# A nanobody against a Rhodococcus YbaB/EbfC protein

The starting design is a nanobody of 119 residues that sits across the strands of a YbaB/EbfC family DNA-binding protein from Rhodococcus, touching it with both its framework and its CDR loops. All structures and outcomes here are computed rather than measured, and they may be mistaken.

Target sequence, possibly one domain of the protein: MLEDVMAGLGEVTAEAMSVDGRVWVQVDGGGGMIALHLAESACRLEAAELSAAILATAHEAARIAARKRDRLLSDLRESFR

Starting nanobody: EVQLVESGGGLVQPGRSLTLSCAASGFTISNYPTGWYRQAPGKQRELVAAIYRGNTIYADSVKGRFTISRDNAKNSIYLQMNSLRPEDTALYYCARARPTGDVALQLVWGQGTQVTVSS

Structure prediction before any mutation:
């Protein structure tokens, strides 16, 4: 039980894509970026615009990862009832 | 019922080509980000290619070799895989994501189609 939850926490990843489909980000359970992929059309964005899109997408993915982690921890608490 | 059905996997030799197909039902494929993911034994699932609106995204490891396409009339996406390598061996999944800023995690997955690249 505890070992299974700890393994599940170690496997948490989350992904997000920008609303225009140009930026895709994957993060680990702590919100650290582990993959970034850009559409070729992203090169047409100004640097500040691209930077903002990457940051927003990474924050989105990190929010998803946090919810997955919290769900696993909630499941662990339920198992000790 | 929303479904994604992959086909076209198989055993091929290095350097050969293969085309994967994914037929969507229960939703209009052009309204959603859709793409291909793969998972090799003991590895995390990774993006291979995605298509949404007028944009395509590829993992660095497949750029120049793989091409994603969408046929809206057939409600399908495809993955053309050229110059296949042993490290491309994986279970390939078709997937749909939500097209909103909502961080809800409802990716819809197919059952996968196995691609094995071996001598």
């Amino acid at each position: 039980m505890l070992e299974d939850v700890m393994a599940g926490l170690g496997e948490v990843t989350a992904e997000a894509m920008s609303v225009d489909g140009r930026v895709w980000v994957q993060v680990d359970g702590g919100g650290g970026m582990i993959a970034l992929h850009l559409a070729e059309s992203a090169c047409r964005l100004e640097a500040a615009e691209l930077s903002a899109a990457i940051l927003a997408t990474a924050h989105e993915a990190a929010r998803i990862a946090a919810r997955k982690r919290d769900r696993l921890l909630s499941d662990l608490r339920e198992s000790f009832r | 019922e929303v479904q994604l059905v992959e086909s076209g996997g198989g055993l091929v030799q290095p350097g050969r080509s293969l085309t994967l197909s994914c037929a969507a039902s229960g939703f209009t494929i052009s309204n959603y980000p859709t793409g291909w993911y793969r998972q090799a034994p003991g590895k995390q699932r990774e993006l291979v290619a995605a298509i949404y609106r007028g944009n395509t995204i590829y993992a660095d490891s497949v750029k120049g070799r793989f091409t994603i396409s969408r046929d809206n009339a057939k409600n399908s996406i495809y993955l053309q895989m050229n110059s296949l390598r042993p490290e491309d061996t994986a279970l390939y999944y078709c997937a749909r994501a939500r097209p909103t800023g909502d961080v809800a995690l409802q990716l819809v997955w197919g059952q996968g189609t196995q691609v094995t690249v071996s001598s």

Residues are numbered sequentially along each chain, not by an antibody scheme. In the binder's framework, Y37 lies against target W24 and hydrogen bonds to it, while L47 covers target W24 and H37. P33 in CDR1 rests on target M17.

In CDR2, Y52 meets target M17 and G21. N55 touches target G21 and hydrogen bonds to target S41 and the backbone of D20, and I57 lies on a patch formed by target R22, V23, W24, H37 and A39. In CDR3, L105 leans on K68 in a target helix.

Each step makes one or more swaps in the reference, the best design so far, and is judged against it. Swaps always refer to the binder.

## CDR2 and CDR3 at the target surface

Step 1 combines R53G and L105T, and the variant is predicted to bind the target less well. In the reference, binder R53 only grazes target V19 and D20, while L105 rests on target K68. The variant cannot be placed reliably, so its contacts are unknown. A looser CDR2 or a smaller nonpolar surface in CDR3 could be responsible, and neither swap is kept.

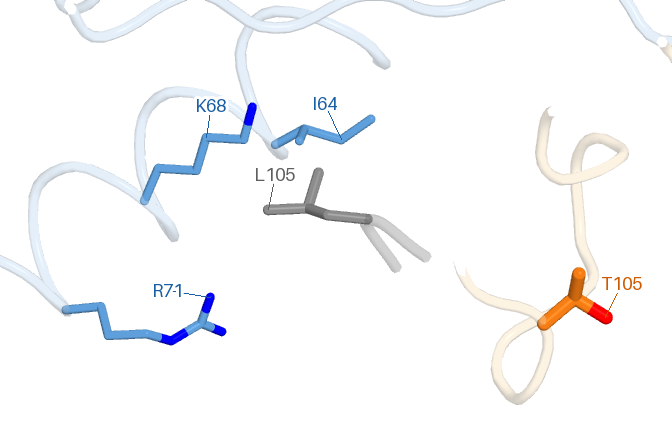
L105T laid onto the earlier pose near target I64, K68 and R71, with the old side chain gray, the new one orange and target residues blue. In every panel, a dashed line is a polar contact in that particular model; the text follows the consensus of the predictions, so the two can differ.

For N55P with V103I, in step 2, the computed change in binding is a large decrease. No dependable pose emerges. Proline lacks the amide with which binder N55 bonds to target D20 and S41, whereas V103 only brushes target E60 and R67. That makes N55P the likelier cause, though the pair leaves the question open. The starting design remains the reference.

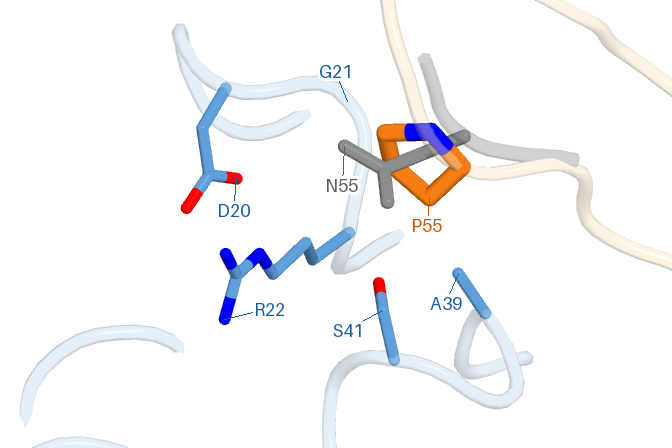
N55P laid onto the earlier pose, beside target D20, G21, R22, A39 and S41.

Step 3 makes A104W, which reads as a large gain in predicted affinity. The alanine has no lasting contact with the target. The tryptophan lies against target M17 and V19, hydrogen bonds to the backbone of V19, and pairs its own backbone with that of M17. Its broad ring plausibly shelters these nonpolar side chains and helps fasten CDR3 to the strand.

The rest of the interface adjusts. Binder R45 gains a backbone hydrogen bond to target Q26, V103 reaches target T57, Y52 trades target M17 for D20, and N55 leaves target G21. The A104W design becomes the reference.

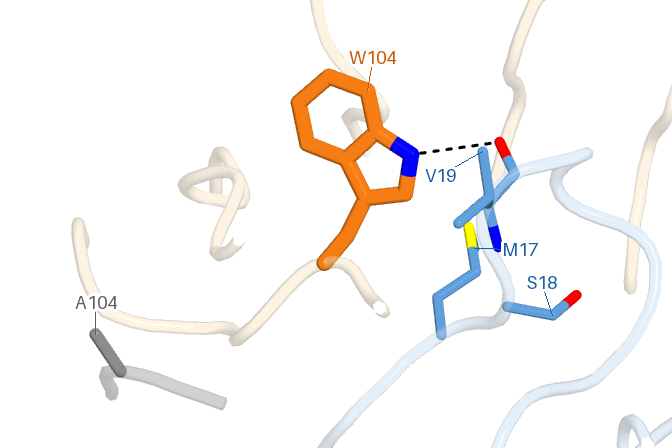
A104W beside target M17, S18 and V19, with the old binder laid onto the new pose.

## The patch around target H37

The I57F variant of step 4 is expected to bind more weakly. The isoleucine touches target R22, H37 and A39, and phenylalanine keeps these while adding M17, W24 and L38. Binder Q44 also reaches target T13, and N55 bonds to the backbone of target G21. The wider contacts do not explain the loss, although the flat ring may fit less comfortably than a compact branched chain. Isoleucine stays.

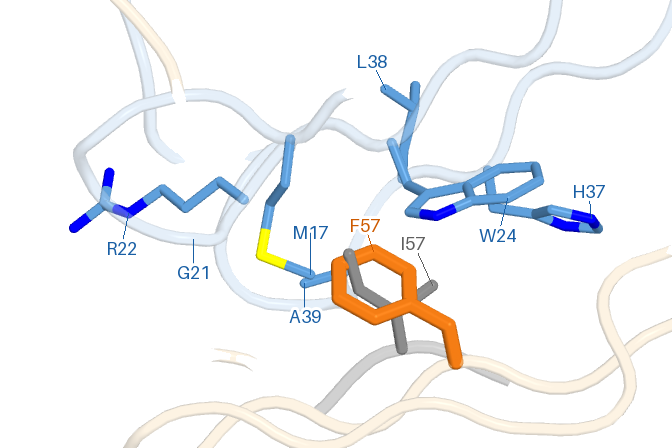
I57F among target M17, R22, W24, H37, L38 and A39.

Step 5 joins I57W to L105F, and the modelled change in binding is a steep decrease. In the reference, I57 occupies the patch at target H37 and L105 now lies against target I64. With aromatic rings in both places, the complex has no trustworthy pose. Crowding at either site is possible, and the pair is discarded.

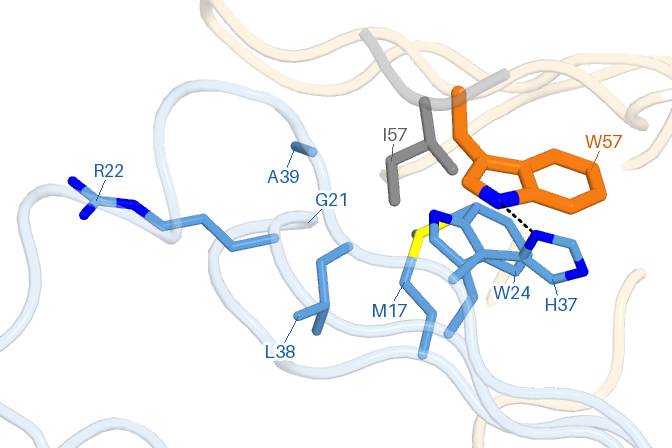
I57W with target M17, R22, W24, H37, L38 and A39.

The reading on step 6, Y52H with I57T, is a large loss in predicted affinity. The swaps shrink the ring that meets target D20 and G21 and put a smaller, polar side chain where isoleucine meets target R22, H37 and A39. Reduced nonpolar cover may matter, but the new pose is uncertain and the effects cannot be separated. The reference holds.

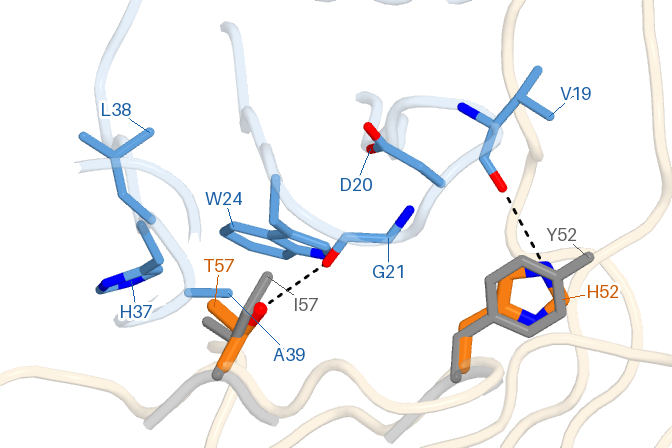
I57T and Y52H with target V19, D20, G21, W24, H37, L38 and A39.

## The target's helix, sheet and loops

In step 7, the V103I variant is predicted to bind less well and is set aside. The valine touches T57 and E60 on the target helix, while isoleucine retains only E60. The added carbon brings no new partner, which suggests that the larger side chain is harder to seat here.

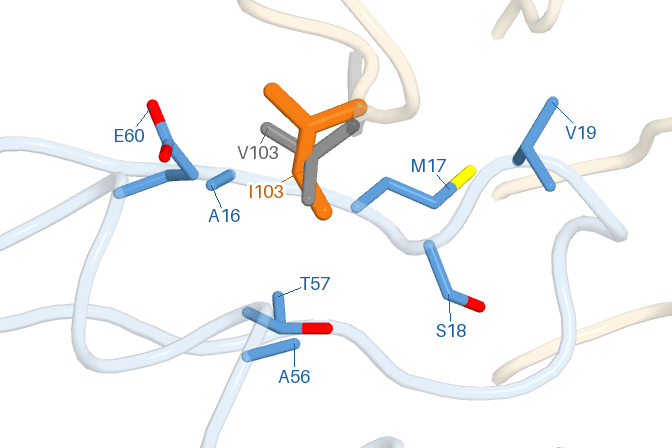
V103I near target A16, M17, V19, A56, T57 and E60.

For I57W alone, in step 8, computed binding falls sharply. The isoleucine's seat on target R22, H37 and A39 gives way to a complex with no settled arrangement. This swap is thus enough for a large loss without L105F. Taken with the milder loss for phenylalanine, it suggests that the patch tolerates increasing ring size poorly, and I57 is retained.

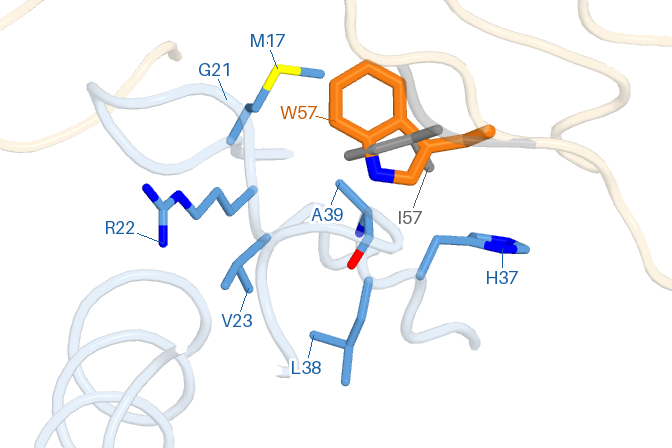
I57W with target M17, G21, R22, V23, H37, L38 and A39.

Step 9, N55A, reads as a large loss in modelled affinity. The asparagine rests on target A39 and links separate stretches of the target through hydrogen bonds to S41 and the D20 backbone. Alanine's methyl group cannot make those bonds, and the variant finds no reliable pose. Since alanine imposes none of proline's backbone restriction, the missing amide is a likely explanation here and in step 2. N55 stays.

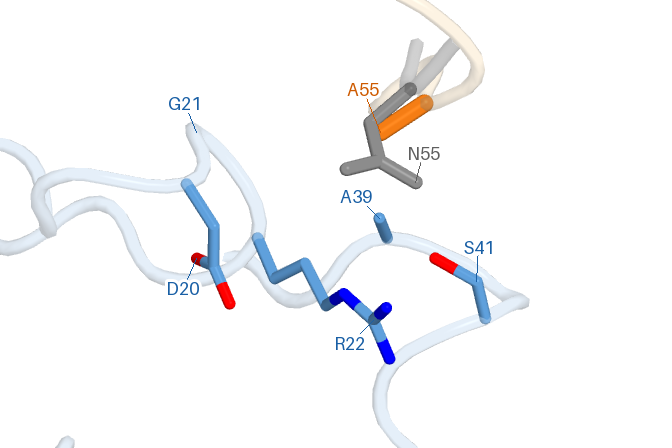
N55A beside target D20, G21, R22, A39 and S41.

The D102P variant of step 10 is expected to bind about as well as the reference. The aspartate only skims target V19, whereas proline settles against target E60. Losing a charge, stiffening the loop and adding this contact bring no clear net benefit, so the swap is not carried forward.

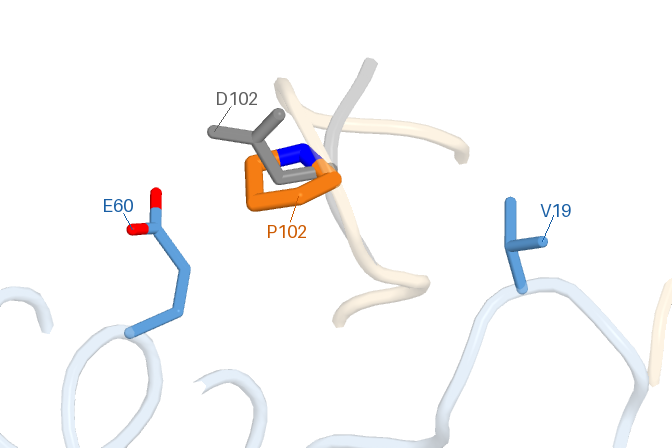
D102P with target V19 and E60.

Step 11 pairs N55V with V103L, and the predicted change in binding is a large decrease. Valine cannot reproduce the asparagine's bonds to target D20 and S41, and leucine enlarges the side chain facing target T57 and E60. The variant's placement is unresolved. Loss of the amide could suffice, as with N55A, though V103L may add to the cost. Both are dropped.

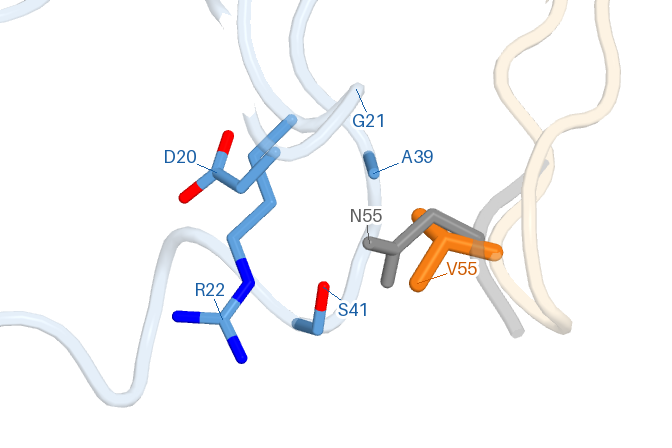
N55V laid onto the earlier pose, near target D20, G21, R22, A39 and S41.

The verdict on W104I, in step 12, is a large loss in computed affinity. The tryptophan's nonpolar contacts and hydrogen bonds with target M17 and V19 disappear, and isoleucine merely grazes target R71. Binder V103 also loses hold of target T57 and E60. Hydrophobicity alone appears insufficient, and the tryptophan, which stays, probably helps position its part of CDR3.

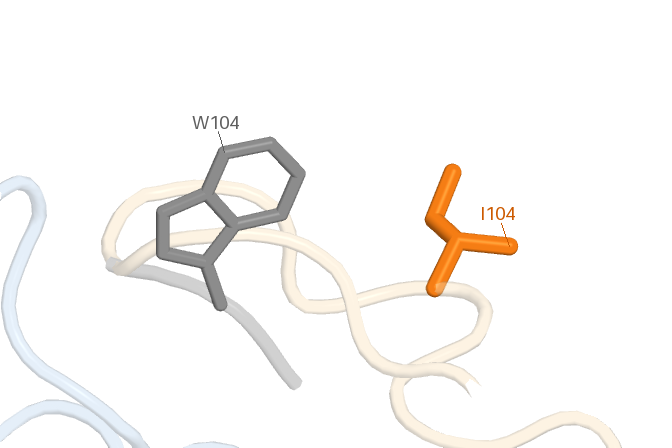
W104I, with the old binder laid onto the new pose.

With T56E and I57T, the variant of step 13 is predicted to bind more weakly. Binder position 56 remains at the fringe of target A39 and E40 with either residue. Threonine at 57 keeps target H37 and picks up L38, but gives up R22 and A39. Poorer cover of the patch is a plausible cause, as is the new negative charge near target E40. The reference is unchanged.

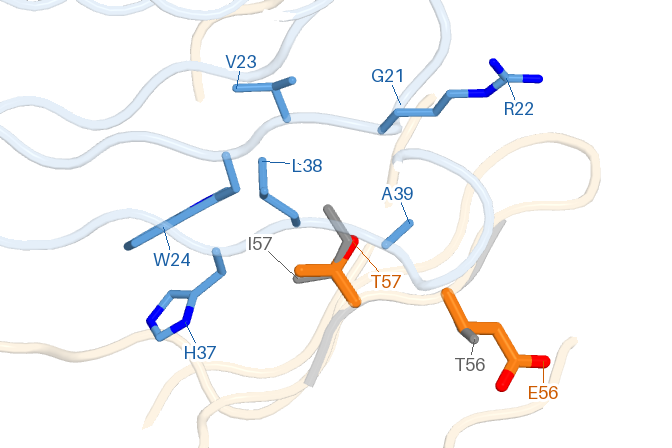
I57T and T56E with target R22, V23, W24, H37, L38 and A39.

## Along the target's strands and neighbouring helix

For D102G with L105V, in step 14, the modelled change in binding is an increase. Glycine brushes target V19 as aspartate does, and valine takes over leucine's contact with target I64. Binder V103 even loses target T57, so the contacts do not account for the gain. A more pliable loop, one less negative charge or a more compact fit could each contribute. Both swaps join A104W in the reference, with neither credited alone.

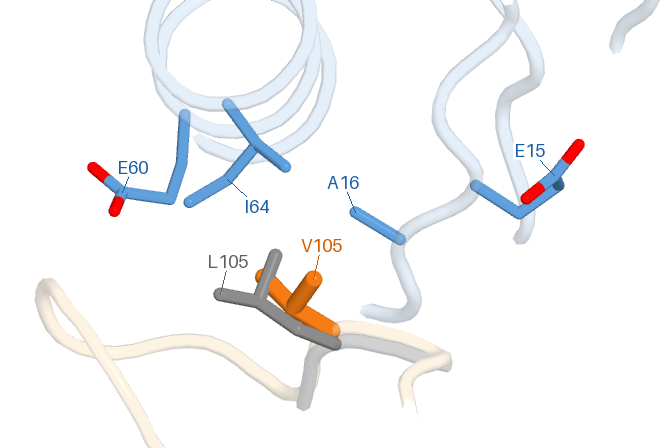
L105V near target E15, A16, E60 and I64.

Step 15, R53I with A59H, reads as no real difference in predicted affinity. Binder position 53 has no stable partner before or after. Histidine at 59 turns a glancing approach to target H37 into a full contact, while binder N55 slips off target A39. These changes may cancel or may each matter little, and the pair is not adopted.

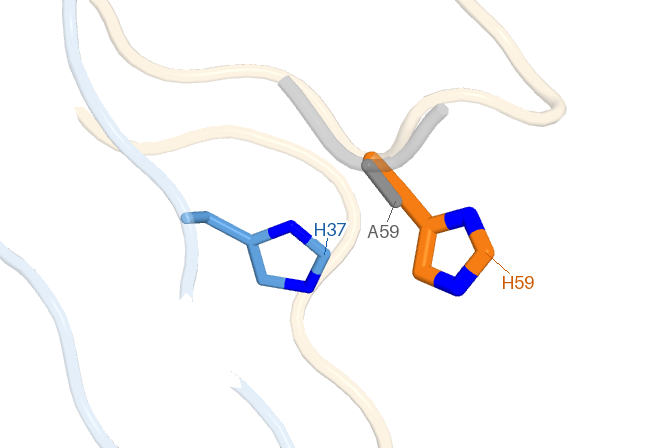
A59H beside target H37.

The Q106F variant of step 16 is expected to bind the target better. The glutamine already lies against target E15 and shares a backbone hydrogen bond with it. Phenylalanine preserves that arrangement and also reaches target M17. Aromatic rings associate well with methionine's polarizable sulfur, so the swap plausibly extends the cover that binder W104 provides. Binder Q44 gains contact with target T13 too, and Q106F enters the reference.

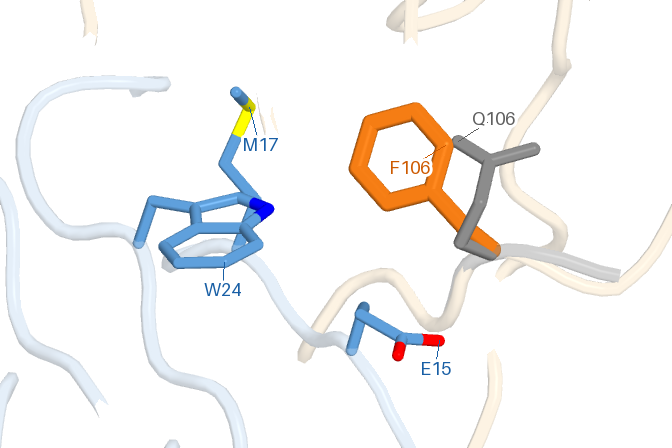
Q106F with target E15, M17 and W24.

## The surroundings of target M17

For Y52N, in step 17, computed binding is essentially unchanged. The tyrosine rests on target D20 and G21. Asparagine keeps G21, touches target M17 and hydrogen bonds to the backbone of target V19. A small polar group seems able to compensate for the ring beside this loop, but it offers no clear advantage and Y52 stays.

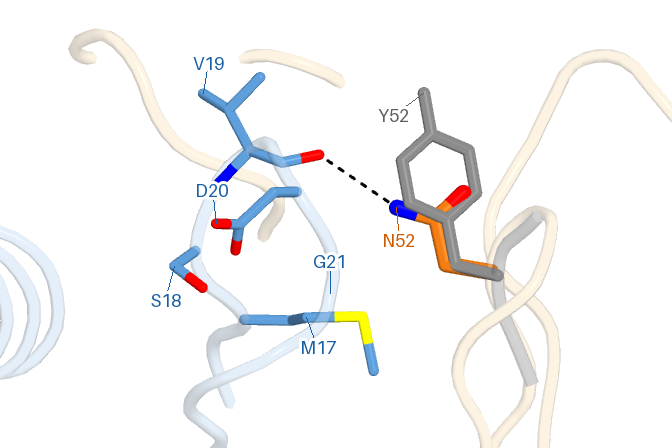
Y52N beside target M17, S18, V19, D20 and G21.

The reading on step 18, A50P with I57L, is a loss in predicted affinity. Proline makes fuller contact with target M17 than alanine does. Leucine holds target H37, L38 and A39 but loses V23 and W24, which isoleucine reaches in this reference.

Elsewhere, binder Y37 stops resting on target W24, R45 loses its bond to target Q26, Q44 moves from target T13 to the backbone of E11, and V103 gains target A16. Either the proline or the altered branching may shift how the nanobody sits, and neither is kept.

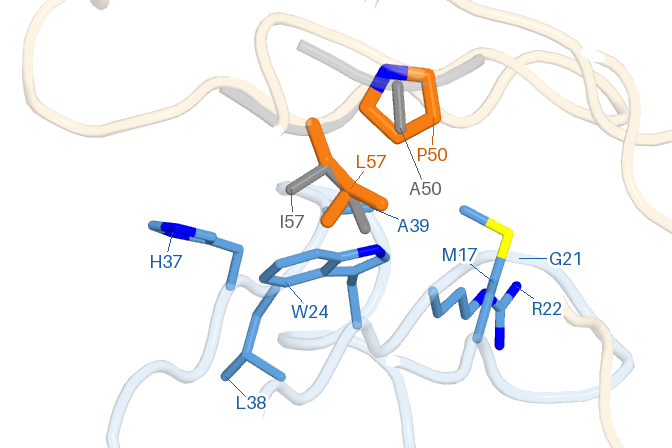
I57L and A50P among target M17, R22, W24, H37, L38 and A39.

With P33A and T100V, the variant of step 19 is modelled to bind about equally well. Binder position 33 recedes from target M17, and position 100 exchanges firm contact with target E60 for light contact with E60 and I64. Binder I57 gains target M17 as F106 loses it, and Y52 leaves target D20. The interface appears to absorb this rearrangement, and the reference stands.

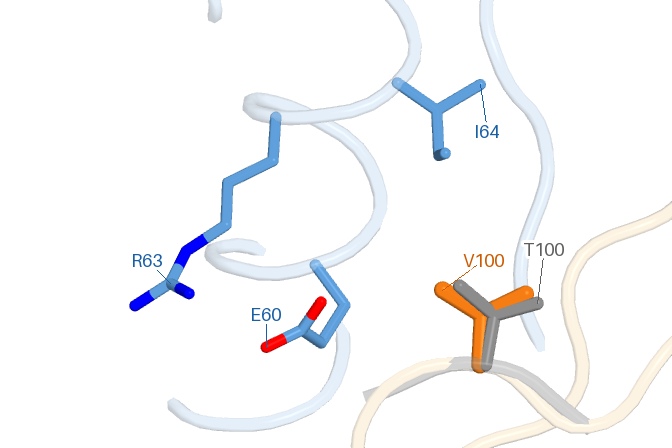
T100V near target E60, R63 and I64.

## The interface as a whole

The best design is that of step 16, carrying D102G, A104W, L105V and Q106F, all in CDR3. It is predicted to bind far better than the starting nanobody, and its interface is modelled with confidence.

Final nanobody: EVQLVESGGGLVQPGRSLTLSCAASGFTISNYPTGWYRQAPGKQRELVAAIYRGNTIYADSVKGRFTISRDNAKNSIYLQMNSLRPEDTALYYCARARPTGGVWVFLVWGQGTQVTVSS

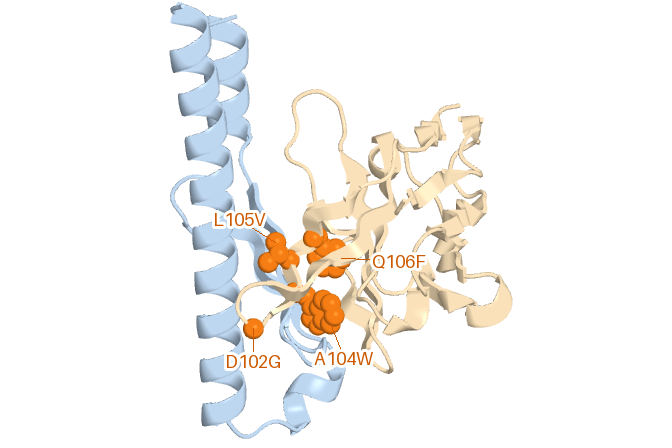
The whole final complex, with the target pale blue, the binder pale orange and the side chains that differ from the start as orange spheres.

The predictions favor a CDR3 that pairs its backbone with target E15 and M17 while covering M17 and V19 with aromatic surface. Tryptophan at binder position 104 has the strongest support, and phenylalanine at 106 adds to it. Toward the target helix they favor valine over isoleucine at 103, and valine at 105 together with glycine at 102.

In CDR2 they favor asparagine at 55, bridging target D20 and S41, and isoleucine at 57 on the patch around target H37. Framework Y37 and L47 cover target W24 in the final model, although no step tests them. Binder positions 33, 52, 53, 59 and 100 each accept at least one alternative with little predicted effect.

The changes to avoid, on these predictions, are removing the amide at 55, placing an aromatic ring at 57 and exchanging the tryptophan at 104 for isoleucine. Threonine and leucine at 57 also look unfavorable, though they appear only in paired swaps. On that patch, the fit of the side chain seems to matter more than how much of the target it touches.